How can a binder cover a surface where acidic side chains, which are costly to pull away from water, sit beside hydrophobic ones? That is the problem posed by a helical site on an HTH merR-type domain-containing protein from Lactobacillus. The binder here is a nanobody. All structures and binding effects come from predicting and scoring complexes, not from measurement.

Target sequence: MYLKEFIQKENTTPDTVRHYIYLKLLNPGRKGKNYWFTENETDTFEAIKEFQGLGFSLQEIKDIKKLHDESCSTEKQRKQNLKLIKDKIAVINAKINKLKMQKKVLEEVGEILQIKSIIETRKK

Starting nanobody: QLQLVESGGGLVQAGGSMRLSCAASRNVNFGGMGWHRQAPGKQRELVAKIGIDSINYADSVKGRFTISRDNTKNTVYLQMNSLKVEDTAVYYCAARDLLRWGYYWGQGTQVTVSS

Predicted complex (target, then binder):
Amino acid sequence: MYLKEFIQKENTTPDTVRHYIYLKLLNPGRKGKNYWFTENETDTFEAIKEFQGLGFSLQEIKDIKKLHDESCSTEKQRKQNLKLIKDKIAVINAKINKLKMQKKVLEEVGEILQIKSIIETRKK
Amino acid sequence: QLQLVESGGGLVQAGGSMRLSCAASRNVNFGGMGWHRQAPGKQRELVAKIGIDSINYADSVKGRFTISRDNTKNTVYLQMNSLKVEDTAVYYCAARDLLRWGYYWGQGTQVTVSS
């Protein structure tokens, strides 16, 4: 498919696709002078979005892809991927703790407001 | 190895509703789980996908189909309302694994919409 079709299918922008090509995360072929995208490019683009959704930077994704391309299914790849996963879990755990604290504050404010509502309802 | 088990297909009259389910053998929903369909003599096309941040629908099903998930059951649902004869197809569940650069596919379930 051509660039316009790919952009529409993946719900993205021309600048994003060109940036991924510049970073060598996407490597489409050509039909004449135009880029030509196959299912390989679709799969790669969606994998990049998956990693970004988990909090990985584009540089980290580039490093993951390079390791996958050069060292797929090796002990080195597994160890490095495990470290990256553990580090991201630690970041996510910190975010979860912050959200738990925020939730607790709102629950306490809500209890105060509910008590005030009950007091107003219980007029003498 | 990931397994996807689809259920819920069958025969329904035009204008009717049907719900498809796809259960995954482990948690795979971050890269997206979704539904594709293939009508006879046509290429497989995306119907709907649900990822960590987004839900996407094909234009032909917007407003009629709803994708949802239950992360506690590793299950994705496709609610299909206002069904049309042109929705007749084999519907495939698809999922991405974090360390894979392709899709895992279910076996497919037939949906037939009669006029």

Numbering is sequential along each chain and follows no antibody scheme. Substituted residues belong to the nanobody and their contact partners to the target. Each design is built on, and compared with, the best so far, called the parent.

What does L99A+W101L do in CDR3?

Prediction: Computed binding goes down. W101 lies against target T44, A47, F51, K65 and H68, while L99 only grazes H68. With both shortened, the nanobody cannot be placed reliably. Losing the broad ring is a plausible cause, but the substitutions are not tested separately.

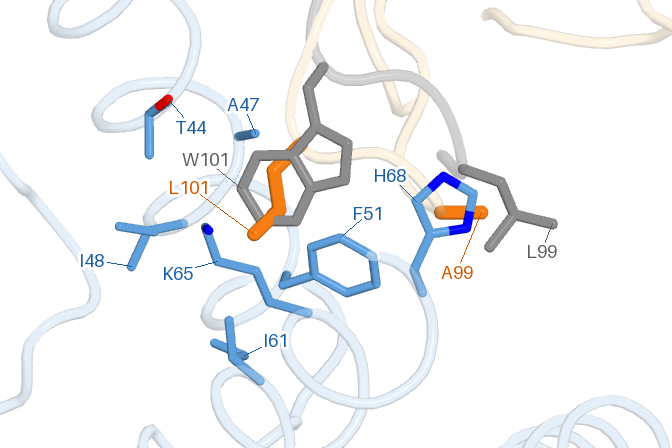
L99A+W101L near target A47, F51, K65 and H68, with old side chains gray, new ones orange and target residues blue. The close-ups each come from a single predicted structure, whose polar contacts are dashed; a bond that most other predictions lack is treated as absent in the text.

How does D53K+R96I, spanning CDR2 and CDR3, fare?

Prediction: It scores below the parent. D53 has no consistent partner, but R96 forms salt bridges with target D43 and E46 and a hydrogen bond to the D43 backbone. Isoleucine's side chain can do neither, though the uncertain pose leaves the cause open.

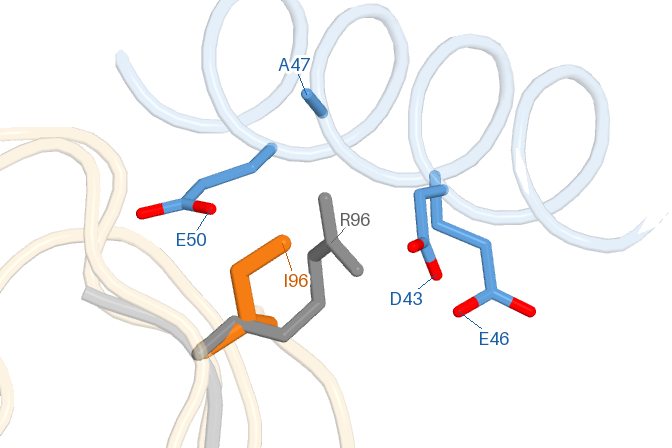
R96I laid onto the parent's pose, beside target D43, E46, A47 and E50.

What follows from G102Q+Y103K in CDR3?

Prediction: Computed binding goes up, and this design becomes the parent. Y103's hydrogen bond to target E46 gives way to K103 salt bridges with D43 and E46. G102 skims D43, whereas Q102 has no steady partner, so charge pairing is the likelier explanation, although it is not isolated. Elsewhere, nanobody G32, I52 and L98 gain contacts with target E50, L54 and A47, respectively, and W101 loses T44.

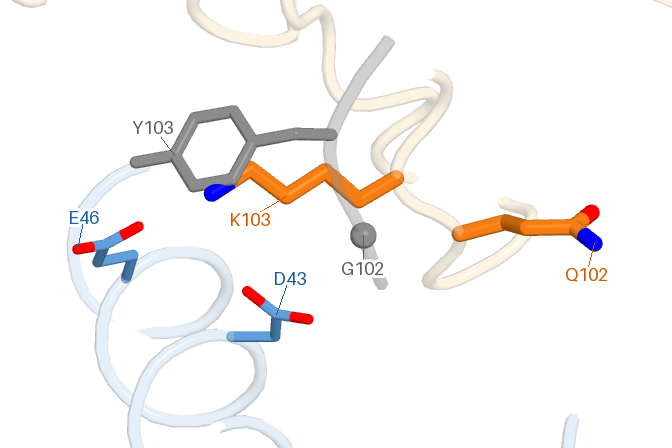
G102Q+Y103K with target D43 and E46.

What is the effect of W101Y?

Prediction: It is expected to be severely damaging. In this parent, W101 nestles among target A47, I48, F51, I61, I64, K65 and H68. Tyrosine yields no dependable pose, perhaps because its hydroxyl is poorly accommodated in this largely hydrophobic pocket.

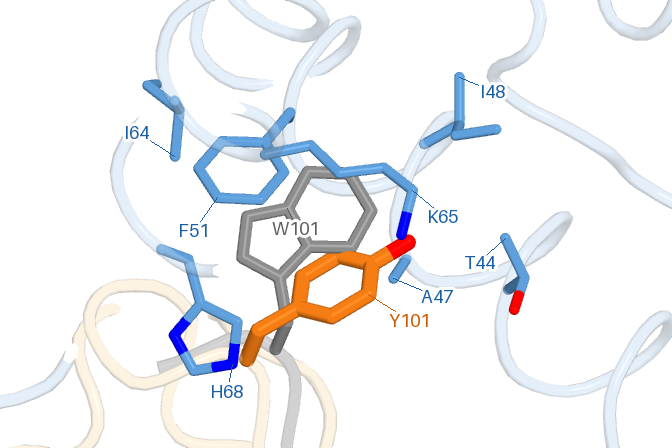
W101Y among target A47, I48, F51, I64, K65 and H68.

Does R100A, also in CDR3, alter computed binding?

Prediction: It is tolerated, scoring about level with the parent, which stays. Residue 100 hydrogen-bonds to target H68 through its backbone, and alanine keeps that bond.

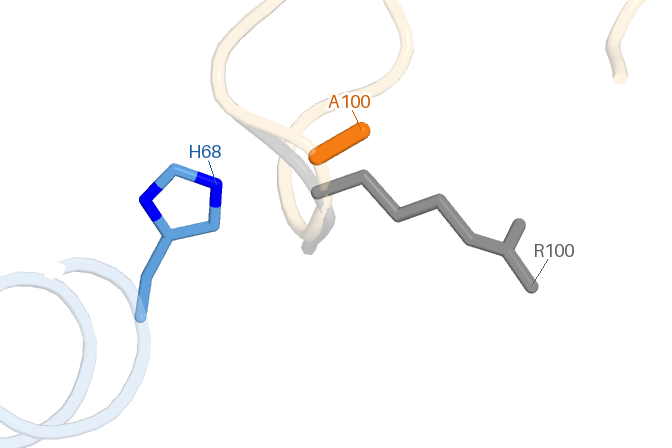
R100A beside target H68.

How does the CDR3 substitution L98I compare?

Prediction: Computed binding is essentially unchanged, and L98 is retained. Isoleucine still meets target E50 and F51 but loses A47. Nanobody R96 gains packing against E46, while K103 loses its bridge to D43. Either hydrophobic shape seems adequate.

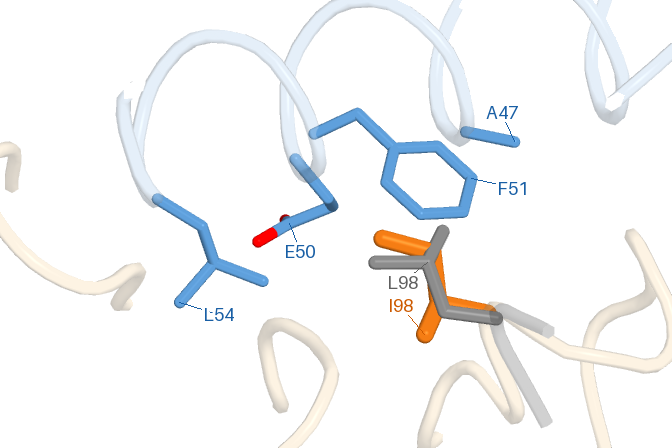
L98I with target A47, E50, F51 and L54.

What happens with W101A?

Prediction: The design scores far below the parent. A methyl group cannot span the pocket around target F51, I64 and K65 as tryptophan does, and no convincing complex emerges. The ring probably serves as an anchor.

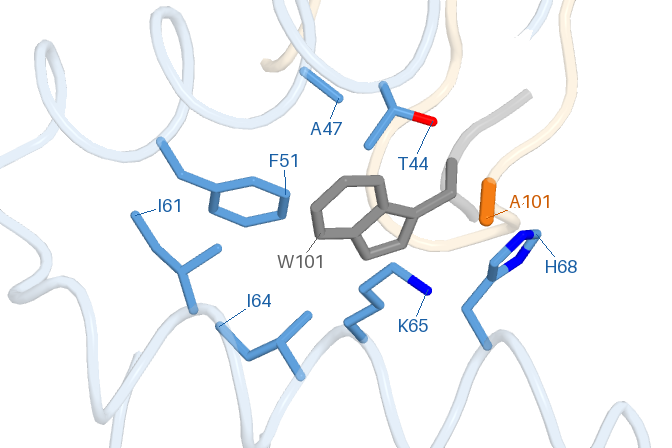
W101A among target A47, F51, I61, I64, K65 and H68.

What does R96M do?

Prediction: Computed binding goes up sharply, making this the parent. Arginine's salt bridges to target D43, E46 and E50 disappear, and methionine rests against D43, E46 and A47. Nanobody W101 regains T44 and K103 adds a backbone hydrogen bond to D43, while G32 loses its bond to E50 and L99 its contact with F51. A flexible, neutral chain may fit here without the cost of dehydrating arginine, leaving K103 to pair with the acids.

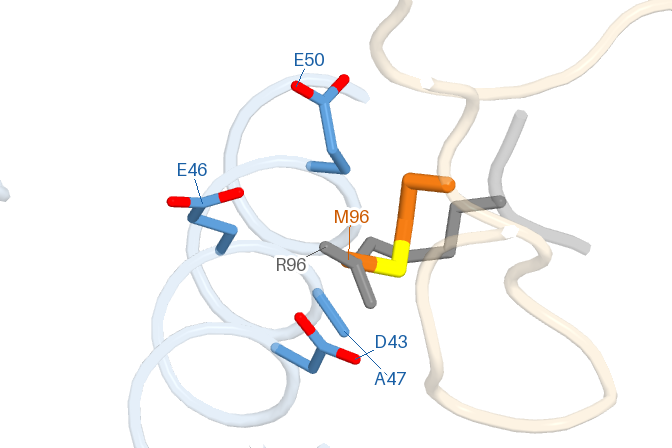
R96M beside target D43, E46, A47 and E50.

How does G31E in CDR1 fare?

Prediction: It scores about the same and is not carried forward. Glycine only brushes target E50, whereas glutamate lies against target K49, E50 and G53 and bonds to E50 through its backbone. Nanobody N29 and F30 also gain contacts, but the nanobody's own K49 loses its bridge to E46, and I52 leaves L54. Gains and losses appear to cancel.

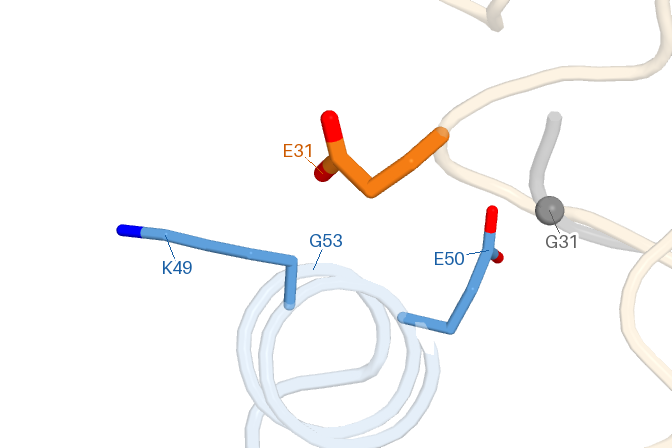
G31E, with the parent laid onto the new pose, near target K49, E50 and G53.

What results from G31F+I52N?

Prediction: Computed binding goes down steeply. In CDR2, I52 contacts target E50, G53 and L54 and makes a backbone hydrogen bond to E50. The new design has no settled placement. Polar asparagine may suit that patch poorly, or phenylalanine may crowd the space beside E50.

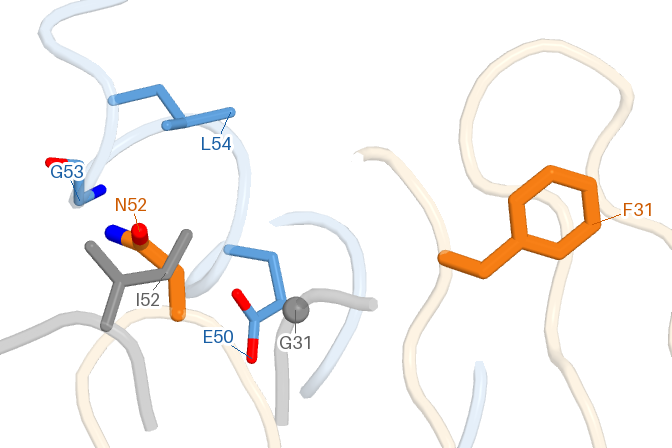
G31F+I52N with target E50, G53 and L54.

What about M96R+K103Y, which restores two starting residues?

Prediction: The pair is expected to be strongly damaging. R96 bridges to target E50 and bonds to the D43 backbone, but lacks methionine's packing against E46. Y103 keeps none of lysine's hold on D43 and E46, and nanobody W101 loses I64. Both reversions may contribute.

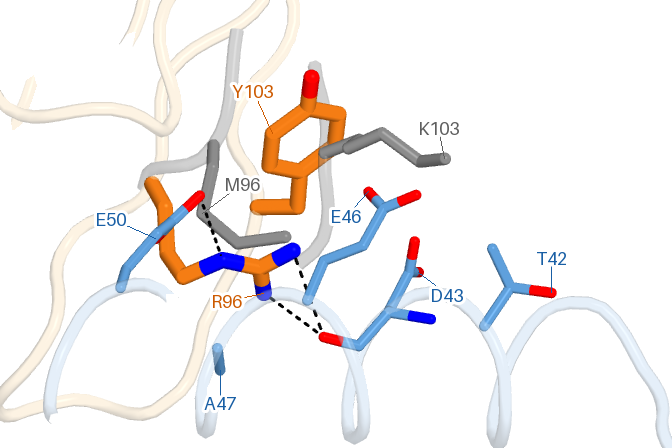
M96R+K103Y beside target D43, E46, A47 and E50.

Where does W101A+K103Y score?

Prediction: It falls far below the parent. The ring in the target's pocket and the salt bridges to D43 and E46 are removed together, leaving the pose unresolved. Since W101A alone is damaging in an earlier parent, this says little about position 103.

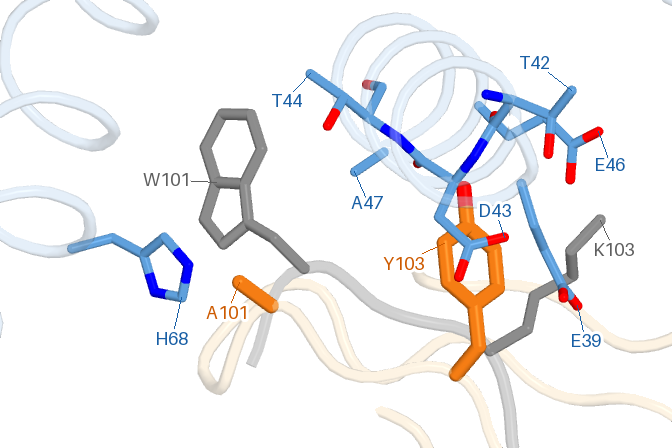
W101A+K103Y laid onto the parent's pose, near target D43, T44, E46, A47 and H68.

How does G32L+W101Y, spanning CDR1 and CDR3, compare?

Prediction: Computed binding goes down. L32 leans on target E46 and E50, where glycine hardly reaches E50. Y101 keeps T44, A47, F51 and K65 but loses I48, I64 and H68. Poorer pocket filling fits the earlier tyrosine result, though leucine's share is unknown.

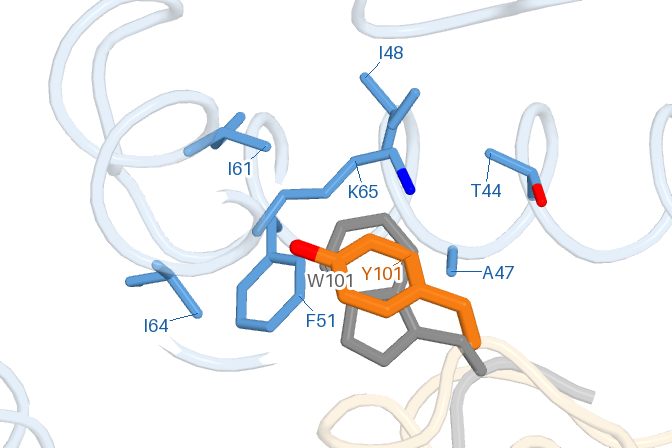
W101Y among target T44, A47, I48, F51, I64 and K65.

What does G31D+G51R do?

Prediction: It scores below the parent. In CDR2, R51 turns a glancing contact with target E50 into a salt bridge, while D31, like glycine, scarcely meets E50. Nanobody M96 gains E50, but K103 loses its bridge to D43. These contacts do not clearly explain the decline.

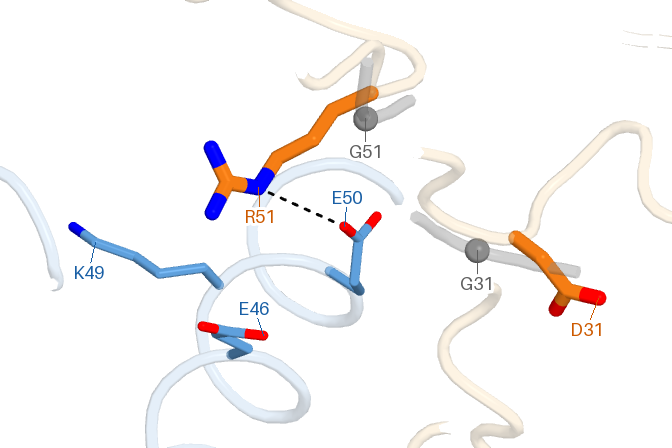
G31D+G51R with target E46, K49 and E50.

What is the effect of M96H+L99A?

Prediction: Computed binding drops a long way. No trustworthy pose remains. Histidine's rigid, polar ring may fail to follow methionine along target D43, E46 and A47. L99 is only marginally in touch with H68, yet both designs containing L99A decline, so it may matter too.

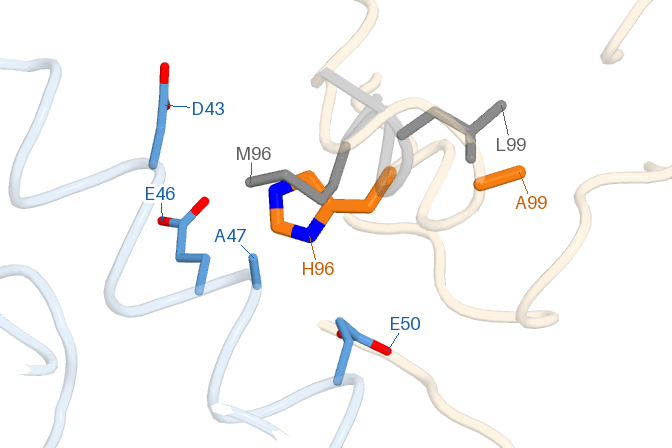
M96H+L99A with target D43, E46, A47 and E50.

What follows from G32S+W101F?

Prediction: The pair is expected to be advantageous and is adopted. S32 replaces glycine's faint contact with backbone and side-chain hydrogen bonds to target E50. F101 keeps T44, A47, F51, I64 and K65, loses I48 and H68, and gains I61. Nanobody M96 and R100 add packing against E50 and H68, respectively, while nanobody K49 and K103 lose their respective bridges to E46 and D43. Serine's bonds, a wholly nonpolar ring, or both may account for the gain.

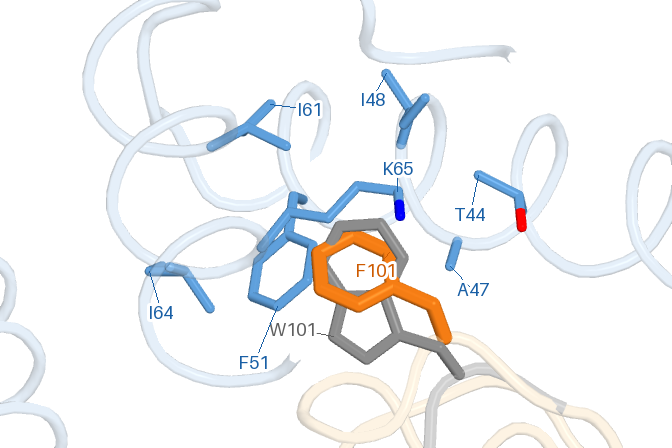
W101F among target T44, A47, F51, I61, I64 and K65.

The best design overall is G32S+R96M+W101F+G102Q+Y103K. It scores far above the start, and its interface is predicted with confidence.

Final nanobody: QLQLVESGGGLVQAGGSMRLSCAASRNVNFGSMGWHRQAPGKQRELVAKIGIDSINYADSVKGRFTISRDNTKNTVYLQMNSLKVEDTAVYYCAAMDLLRFQKYWGQGTQVTVSS

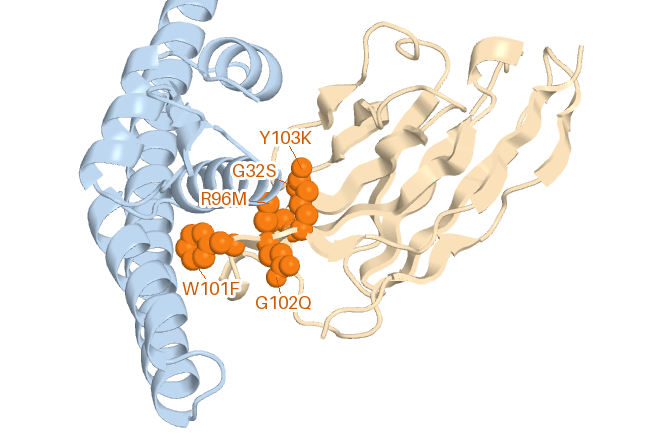
The final complex, with the target pale blue, the nanobody pale orange and side chains that differ from the start as orange spheres.

The predictions favor an interface carried by CDR3. Nanobody position 101 calls for a hydrophobic aromatic ring, phenylalanine or tryptophan, in the pocket around target A47, F51 and I64. Methionine suits position 96 despite its acidic surroundings, leucine or isoleucine at 98 covers target E50 and F51, and lysine at 103 supplies positive charge beside target D43 and E46. Around this core, serine at 32 hydrogen-bonds to target E50, isoleucine at 52 meets target L54, and framework R44 pairs with target E39.

The predictions argue against alanine or tyrosine at 101. Less certainly, because they come only in pairs, they also disfavor leucine at 101, isoleucine or histidine at 96, alanine at 99 and asparagine at 52. Extra salt bridges alone are a poor guide to computed binding at this site, where a neutral side chain can score far above a charged one.